Substitutions in a minibinder against an Azospirillum Fido domain-containing protein

The target is a Fido domain-containing protein from Azospirillum.

Target sequence: MFHTTLSCPSWEYSTIPGHDDVLKQRAQAVLSHIGTASPTAVLFLASDTRTVHGTYFENLTPPGCDYYRGHYRGEKFPCLEGCEVGISSDPRVGHKAYSVPEKMKIFAKDMDEAVQSVDVAWAANNQVFSKAEKLYRSVRTVAALFVYFLEVHPYANGNGHMARFILIALLRRYGLFLSRWPIHPRPADPPYSKCIALYRDGHPIHLEKFILNCI

Starting binder sequence: MASGSFAILGELIKSGEADDLTPEELVELFEIVARMAGITDPDEYLEAMWEFIDKLHEFERYEQELVALEAALERFPDNPELRERYEEVKEMV

Every structure and every verdict on binding here comes from prediction, not measurement.

The first trial makes two substitutions in the binder's second helix, Glu28→Phe and Val33→Lys. Glu28 forms a salt bridge with target Lys209, and Val33 rests against target Ala132. The variant is a much poorer predicted binder, so the starting design remains the parent sequence. No reliable pose emerges, but losing a charge pair and putting a charge at a nonpolar contact could both contribute.

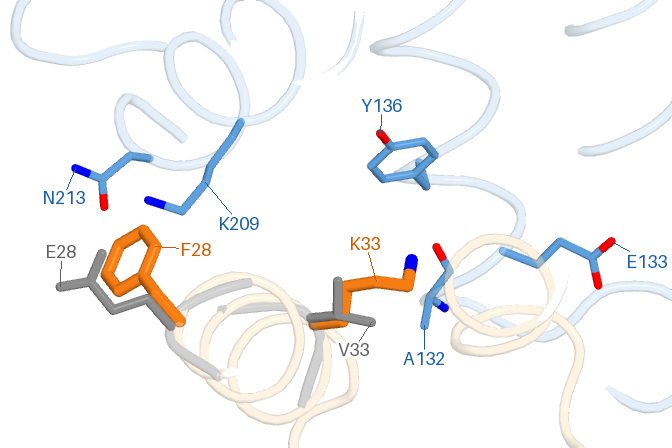
Glu28→Phe and Val33→Lys laid onto the parent's pose near target Lys209 and Ala132, with old side chains gray, new ones orange and target residues blue. In every panel, a dashed line is a polar contact in that particular model; the description keeps to bonds found in a majority of the models.

Trial 2 changes the loop between the binder's first two helices with Glu17→Asp and Leu21→Gly. Glu17 pairs with target Arg140, while Leu21 lies against target Ile205 and Lys209. This version is predicted to bind far more weakly and cannot be placed with confidence. Glycine removes a hydrophobic side chain and may loosen the loop, though its effect cannot be separated from that of the shorter acid.

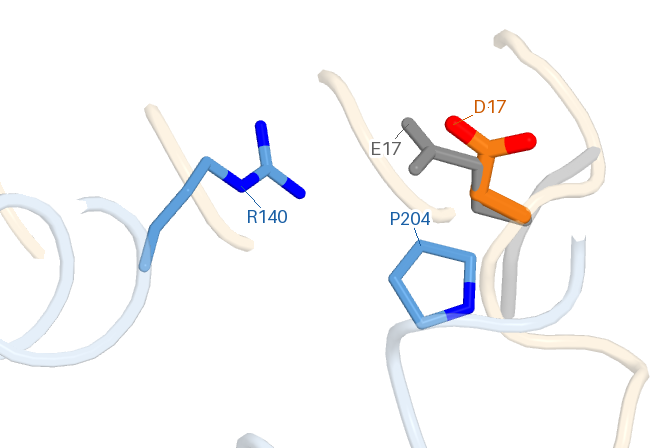
Glu17→Asp laid onto the parent's pose, with target Arg140 and Pro204.

Trial 3 tries Ser5→Gln and Ala7→Val. Ser5 makes a backbone hydrogen bond to target Ser130, and Ala7 has no consistent partner. The result is a much poorer predicted binder with no dependable pose. The old contacts do not explain so large a loss.

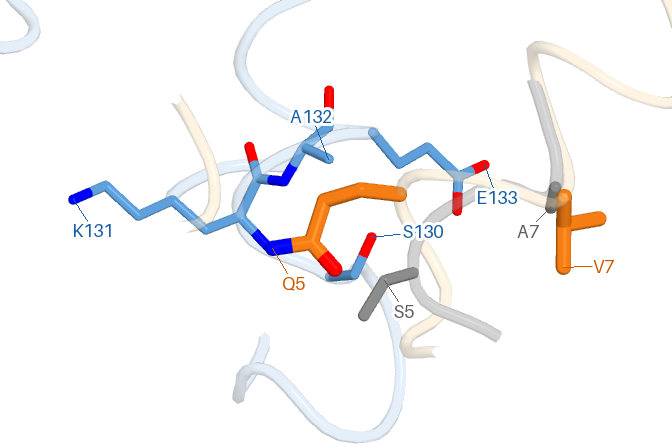
Ser5→Gln and Ala7→Val laid onto the parent's pose, beside target Ser130 through Glu133.

In trial 4, Ser5→Trp alone replaces that same loop serine beside target Ser130. The variant is predicted to bind far more tightly and becomes the parent sequence. The indole lies across target Ala132, Leu135, Tyr136 and Leu212, and covering this largely hydrophobic patch is the likely source of the gain. Binder Ile8, Leu21 and Ile32 also pick up contacts with target Ala132, His206 and Lys209, respectively.

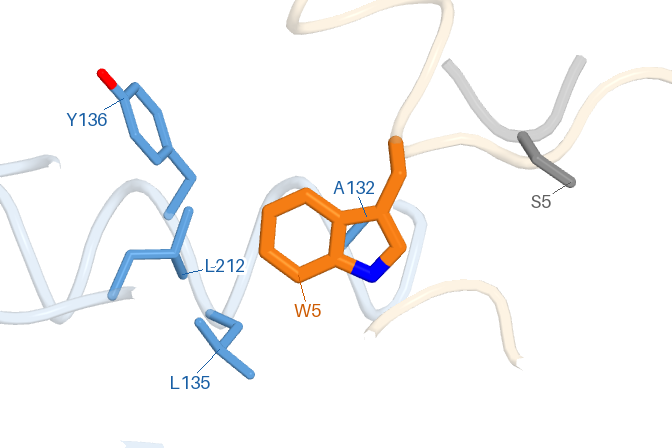
Ser5→Trp with target Ala132, Leu135, Tyr136 and Leu212, the old binder laid onto the new pose.

Trial 5 combines Ile8→Met, Glu17→Asp and Ala18→Ile. Ile8, in the first helix, touches target Ala132, Glu133 and Tyr136. Glu17 pairs with target Arg140 but also sits near the like-charged Glu208, and Ala18 grazes target Ile205. Together they make a much poorer predicted binder, and without a trustworthy pose the loss cannot be traced to any one of them.

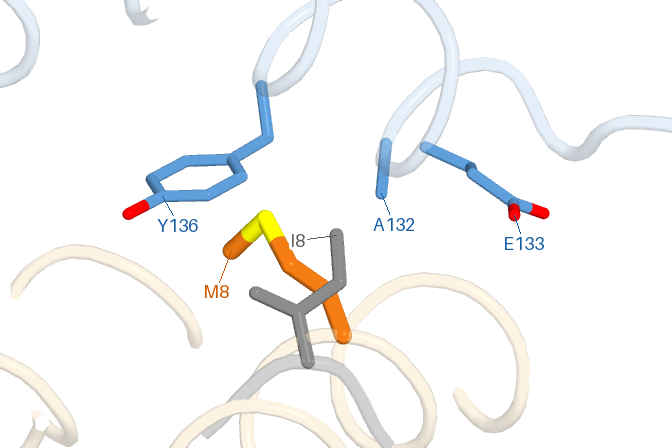
Ile8→Met with target Ala132, Glu133 and Tyr136.

Trial 6 alters the second helix with Glu28→Gln, Leu29→Val and Arg35→Lys. Glu28 and Leu29 both meet target Lys209, and Arg35 hydrogen-bonds to the backbone of target Ile215. The variant is predicted to bind more weakly. It is modelled on a different surface, with Gln28 at target Ala37 and Ser38, Val29 at target Ala41, Phe44 and Leu45, and Lys35 at target Ala29 and His33. The move suggests that these conservative changes together undermine the original site.

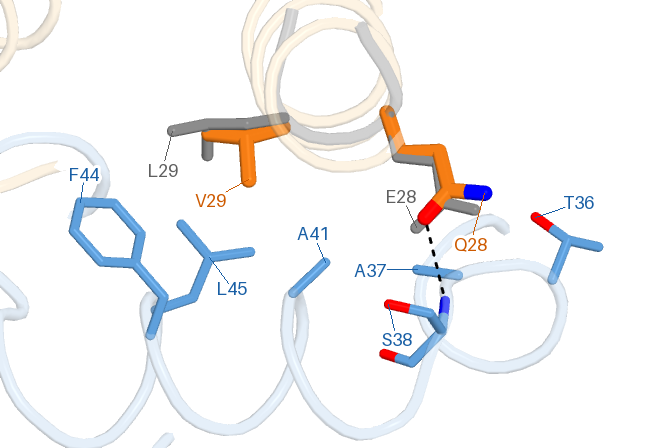
Leu29→Val and Glu28→Gln with target Ala37, Ser38, Ala41, Phe44 and Leu45, the old binder laid onto the new pose.

Trial 7 pairs Ala7→Gly with Met36→Ile. Ala7 has no steady contact, and Met36, in the second helix, leans on target Leu135. This is a better predicted binder, and both substitutions are carried forward. Ile36 touches target Leu135, Leu212 and Ile215, while Gly7 only brushes target Glu133. The binder's second helix gains other contacts, including Val33 with target Ala132, as Trp5 lets go of target Leu135 and Leu212. The branched isoleucine plausibly seats that helix better, though glycine may share the credit.

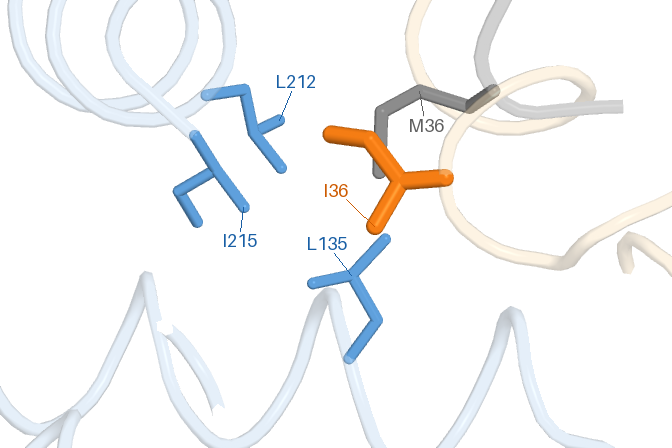
Met36→Ile with target Leu135, Leu212 and Ile215.

Trial 8 makes the single substitution Leu29→Gln, at a residue now lying against target Tyr136, Ile205 and Lys209. The variant is predicted to bind far more weakly. Gln29 keeps target Lys209 and reaches Leu212, but loses Tyr136 and Ile205. A polar amide probably pays for shedding water here without finding a hydrogen bond in return.

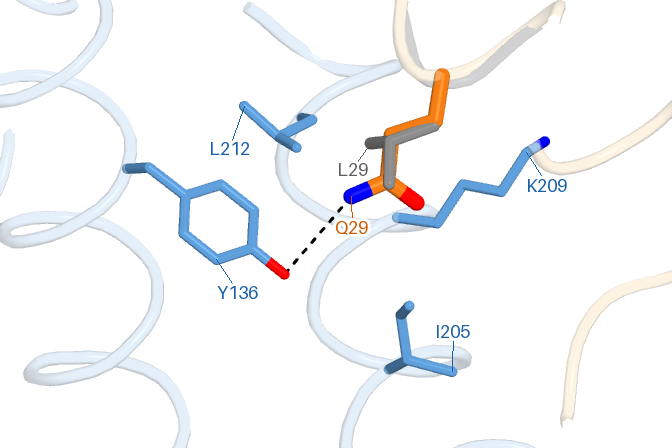
Leu29→Gln with target Tyr136, Ile205, Lys209 and Leu212.

Trial 9 brings Glu25→Gln and Leu29→Asn, changing that same leucine and a second-helix glutamate that just reaches target Lys209. A much poorer predicted binder results, and its placement is uncertain. This fits a need for hydrophobic bulk at binder position 29, although Gln25 may contribute.

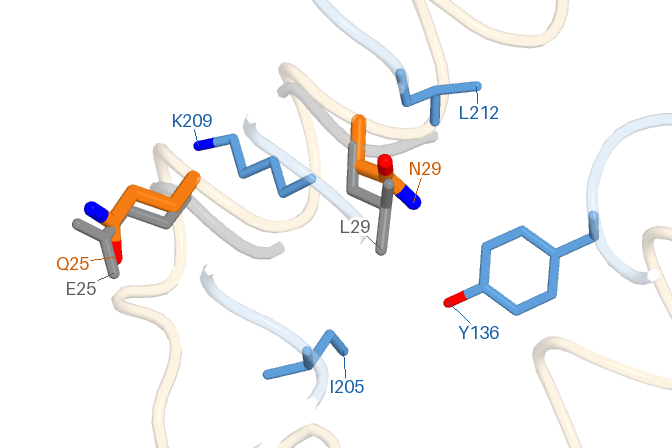
Leu29→Asn and Glu25→Gln with target Tyr136, Ile205, Lys209 and Leu212.

Trial 10 makes Trp5→Ser, Ile8→Phe and Lys14→Glu. In the parent sequence, Trp5 now has only a backbone hydrogen bond to target Ser130, Ile8 touches target Glu133 and Tyr136, and Lys14 has no regular partner. The variant is predicted to bind more tightly and takes over as the parent sequence. Ser5 keeps the backbone bond, and Glu14 stays off the interface. Phe8 covers target Ala132, Glu133 and Tyr136, and both it and binder Gly7 form backbone hydrogen bonds to that glutamate. Binder Val33 also gains target Leu135. The new ring is the likeliest contributor, though it is not tested alone, and the tryptophan seems to have become dispensable once it left its patch.

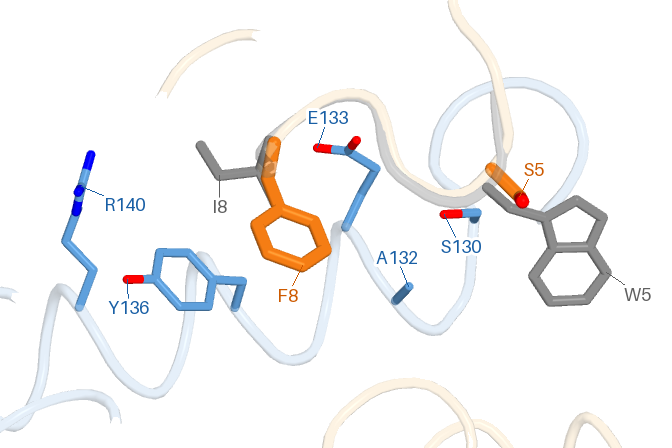
Ile8→Phe and Trp5→Ser with target Ser130, Ala132, Glu133 and Tyr136.

Trial 11 introduces Glu17→Ser, Asp20→Asn and Ala37→Leu. Glu17 pairs with target Arg140, Asp20 in the loop hydrogen-bonds to target His203 and touches Ile205 and His206, and Ala37 in the second helix meets target Lys131 and Ala132. Predicted binding is about the same, so the parent sequence stays. Asn20 bonds to both histidines, using a backbone bond for His206, and Leu37 keeps alanine's partners. The salt bridge and the backbone bonds to target Glu133 disappear, so they are either inessential or compensated.

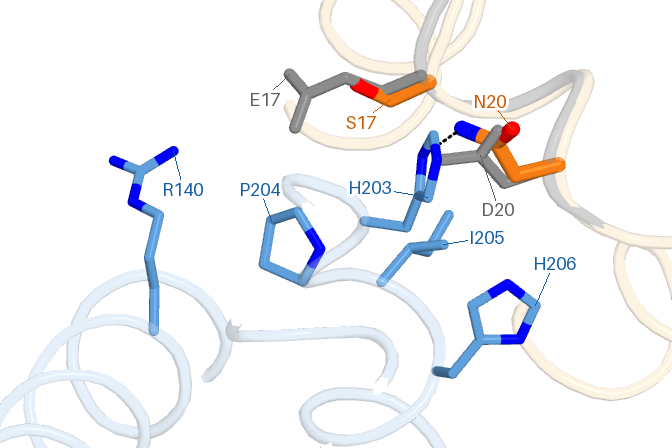
Asp20→Asn and Glu17→Ser with target Arg140, His203, Ile205 and His206.

Trial 12 couples Val33→Phe with Val67→Thr. Val33 sits among target Ala132, Leu135 and Leu212, whereas Val67, in the fourth helix, makes no lasting contact. The pair gives a much poorer predicted binder. Phe33 trades target Ala132 for Tyr136, binder Phe6 also loses that alanine, and the backbone bonds to target Glu133 go. The ring may be wedging the start of the binder's first helix away, though an effect of Thr67 on the fold is possible.

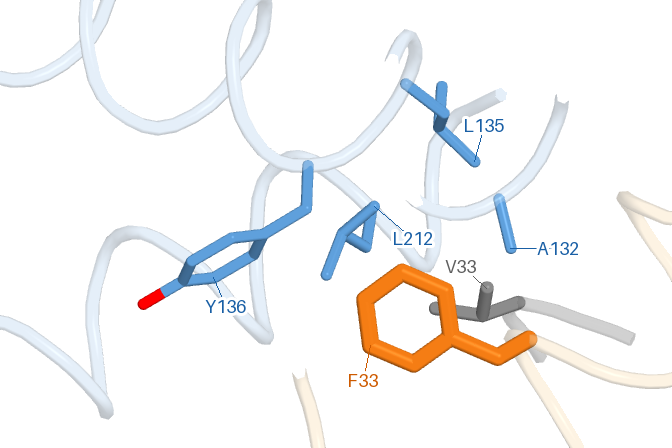
Val33→Phe with target Ala132, Leu135, Tyr136 and Leu212.

Trial 13 makes Gly4→Gln, Ser5→Gly and Asp20→Leu. Gly4 skims target Glu133, Ser5 has its backbone bond to target Ser130, and Asp20 hydrogen-bonds to target His203. This variant is predicted to bind far more weakly. Gln4 finds no steady partner, and Gly5 keeps the backbone bond. Leu20 touches target His203 and Ile205 without a hydrogen bond, while binder Leu12 and Glu17 lose target Tyr136 and Arg140, respectively. Losing a polar anchor may shift the loop, and the extra flexibility of Gly5 could add to the cost.

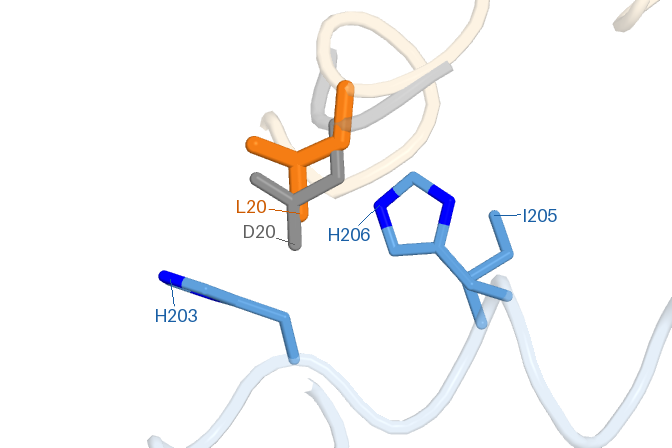
Asp20→Leu with target His203, Ile205 and His206.

Trial 14 combines Ser5→His, Val33→Pro and Ala37→Met. Ser5 bonds to target Ser130, Val33 contacts target Ala132, Leu135 and Leu212, and Ala37 adjoins target Lys131 and Ala132. The outcome is a much poorer predicted binder, despite a new salt bridge from binder Glu11 to target Arg140. His5 keeps the backbone bond and Met37 touches target Lys131 and Leu135, but Pro33 retains only target Ala132. Proline is the main suspect, since it gives up both leucines and lacks the amide hydrogen that a helix uses.

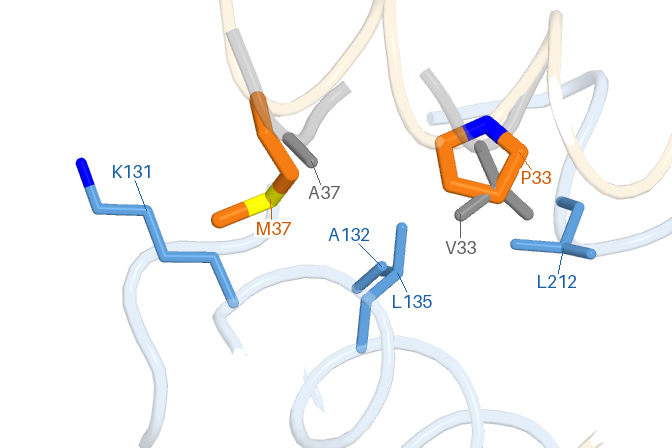
Val33→Pro and Ala37→Met with target Lys131, Ala132, Leu135 and Leu212.

Trial 15 tries Gly4→Ile, Leu12→Met and Ala18→Ser. Leu12, in the first helix, rests on target Tyr136 and Ile205, while Gly4 and Ala18 make only glancing contacts. The variant is predicted to bind about as tightly as the parent sequence, which is retained. Ile4 and Ser18 remain peripheral, and Met12 keeps both partners, presumably because it resembles leucine in size and hydrophobicity. The salt bridge to target Arg140 again goes without a net penalty.

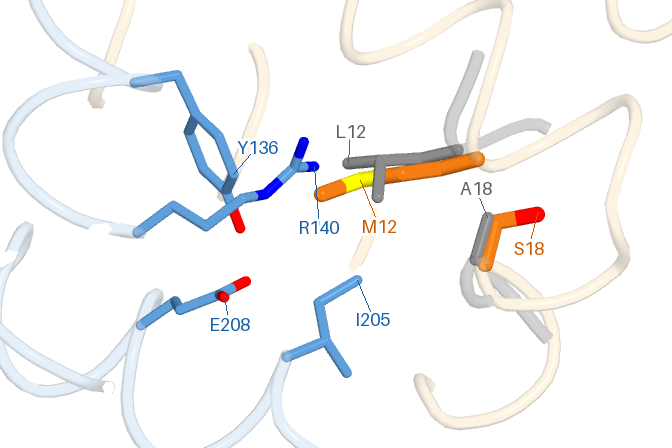
Leu12→Met and Ala18→Ser with target Tyr136, Arg140 and Ile205.

In trial 16 the only substitution is Asp20→Ser, at the loop's contact with target His203, Ile205 and His206. Predicted binding is essentially unchanged, and the aspartate stays. Ser20 hydrogen-bonds to target His206 in place of His203, and binder Leu21 also gains contact with His206. A small polar side chain appears sufficient here, even without a charge.

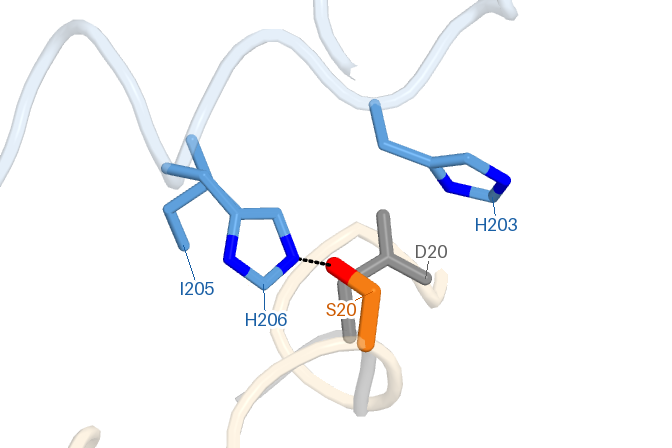
Asp20→Ser with target His203, Ile205 and His206.

Trial 17 makes Asp20→Phe, Glu25→Val and Ile36→Val. Asp20 bonds to target His203, Glu25 lightly meets target Lys209, and Ile36 spans target Leu135, Leu212 and Ile215. The combination is predicted to bind far more weakly. Val25 settles against the lysine, but Phe20 keeps only a contact with target His203, without the hydrogen bond, and the shorter Val36 no longer reaches target Leu212. Binder Phe8, Leu12 and Leu21 also lose contacts. Both the missing polar anchor and the thinner packing may matter.

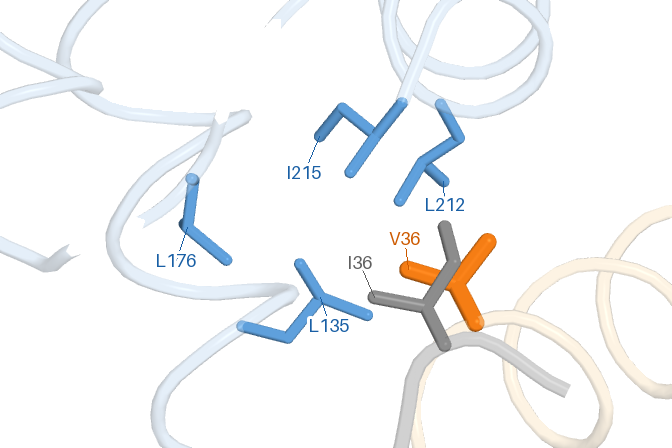
Ile36→Val with target Leu135, Leu176, Leu212 and Ile215.

Trial 18 brings Phe8→Ile, Leu21→Tyr and Val33→Ser. Phe8 covers target Ala132, Glu133 and Tyr136, Leu21 touches target Ile205 and Lys209, and Val33 meets target Ala132, Leu135 and Leu212. This is a poorer predicted binder and is not kept. It is modelled elsewhere, with Ile8 on target Thr51 and Gly54, Tyr21 on target Phe44 and bonded to Asp48 and Arg50, and Ser33 scarcely engaged. Changing these hydrophobic residues together probably spoils the fit to the original site.

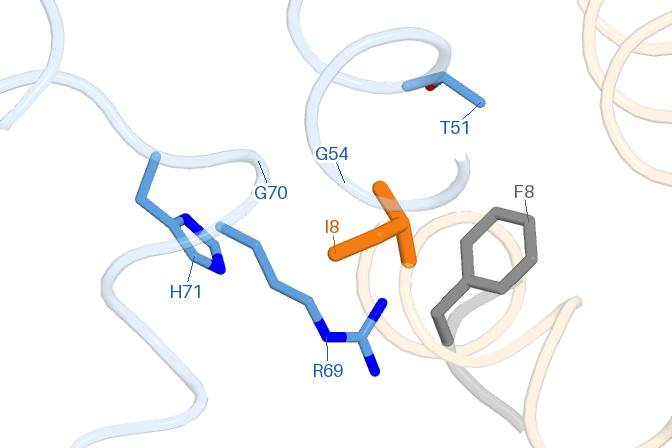
Phe8→Ile with target Thr51 and Gly54, the old binder laid onto the new pose.

The best design overall comes from trial 10 and is a far better predicted binder than the start. It carries Ala7→Gly, Ile8→Phe, Lys14→Glu and Met36→Ile, with position 5 back at serine.

Final binder sequence: MASGSFGFLGELIESGEADDLTPEELVELFEIVARIAGITDPDEYLEAMWEFIDKLHEFERYEQELVALEAALERFPDNPELRERYEEVKEMV

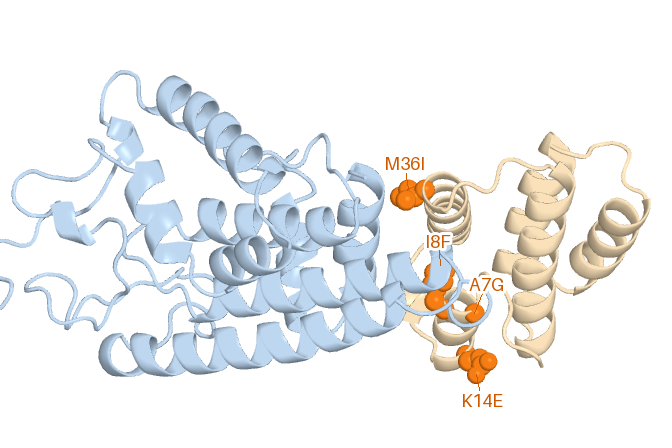
The whole final complex, with the target pale blue, the binder pale orange and the side chains that differ from the start as orange spheres.

The predictions favor close hydrophobic coverage of target Ala132, Leu135, Tyr136, Ile205, Leu212 and Ile215. The binder's second helix supplies Leu29, Ile32, Val33 and Ile36, joined by Phe8 and Leu12 from the first helix and Leu21 from the loop. The case for leucine at 29 is the most direct, since a lone change to glutamine is very costly. Support for an aromatic ring at 8, compact valine at 33 and isoleucine at 36 comes from combined substitutions, as does the tolerance for methionine at 12 and leucine at 37. Tryptophan at 5 helps while it can reach the hydrophobic patch, but appears unnecessary in the final arrangement.

Around that core, the predictions favor a small hydrogen-bonding side chain at binder position 20, whether aspartate, asparagine or serine, facing target His203 and His206. The salt bridge from binder Glu17 to target Arg140 seems less important. The binder features to avoid, judging mostly from combinations that are poorer predicted binders, are polar amides at 29, large hydrophobic residues at 20, and a charge, a hydroxyl, an aromatic ring or proline at 33.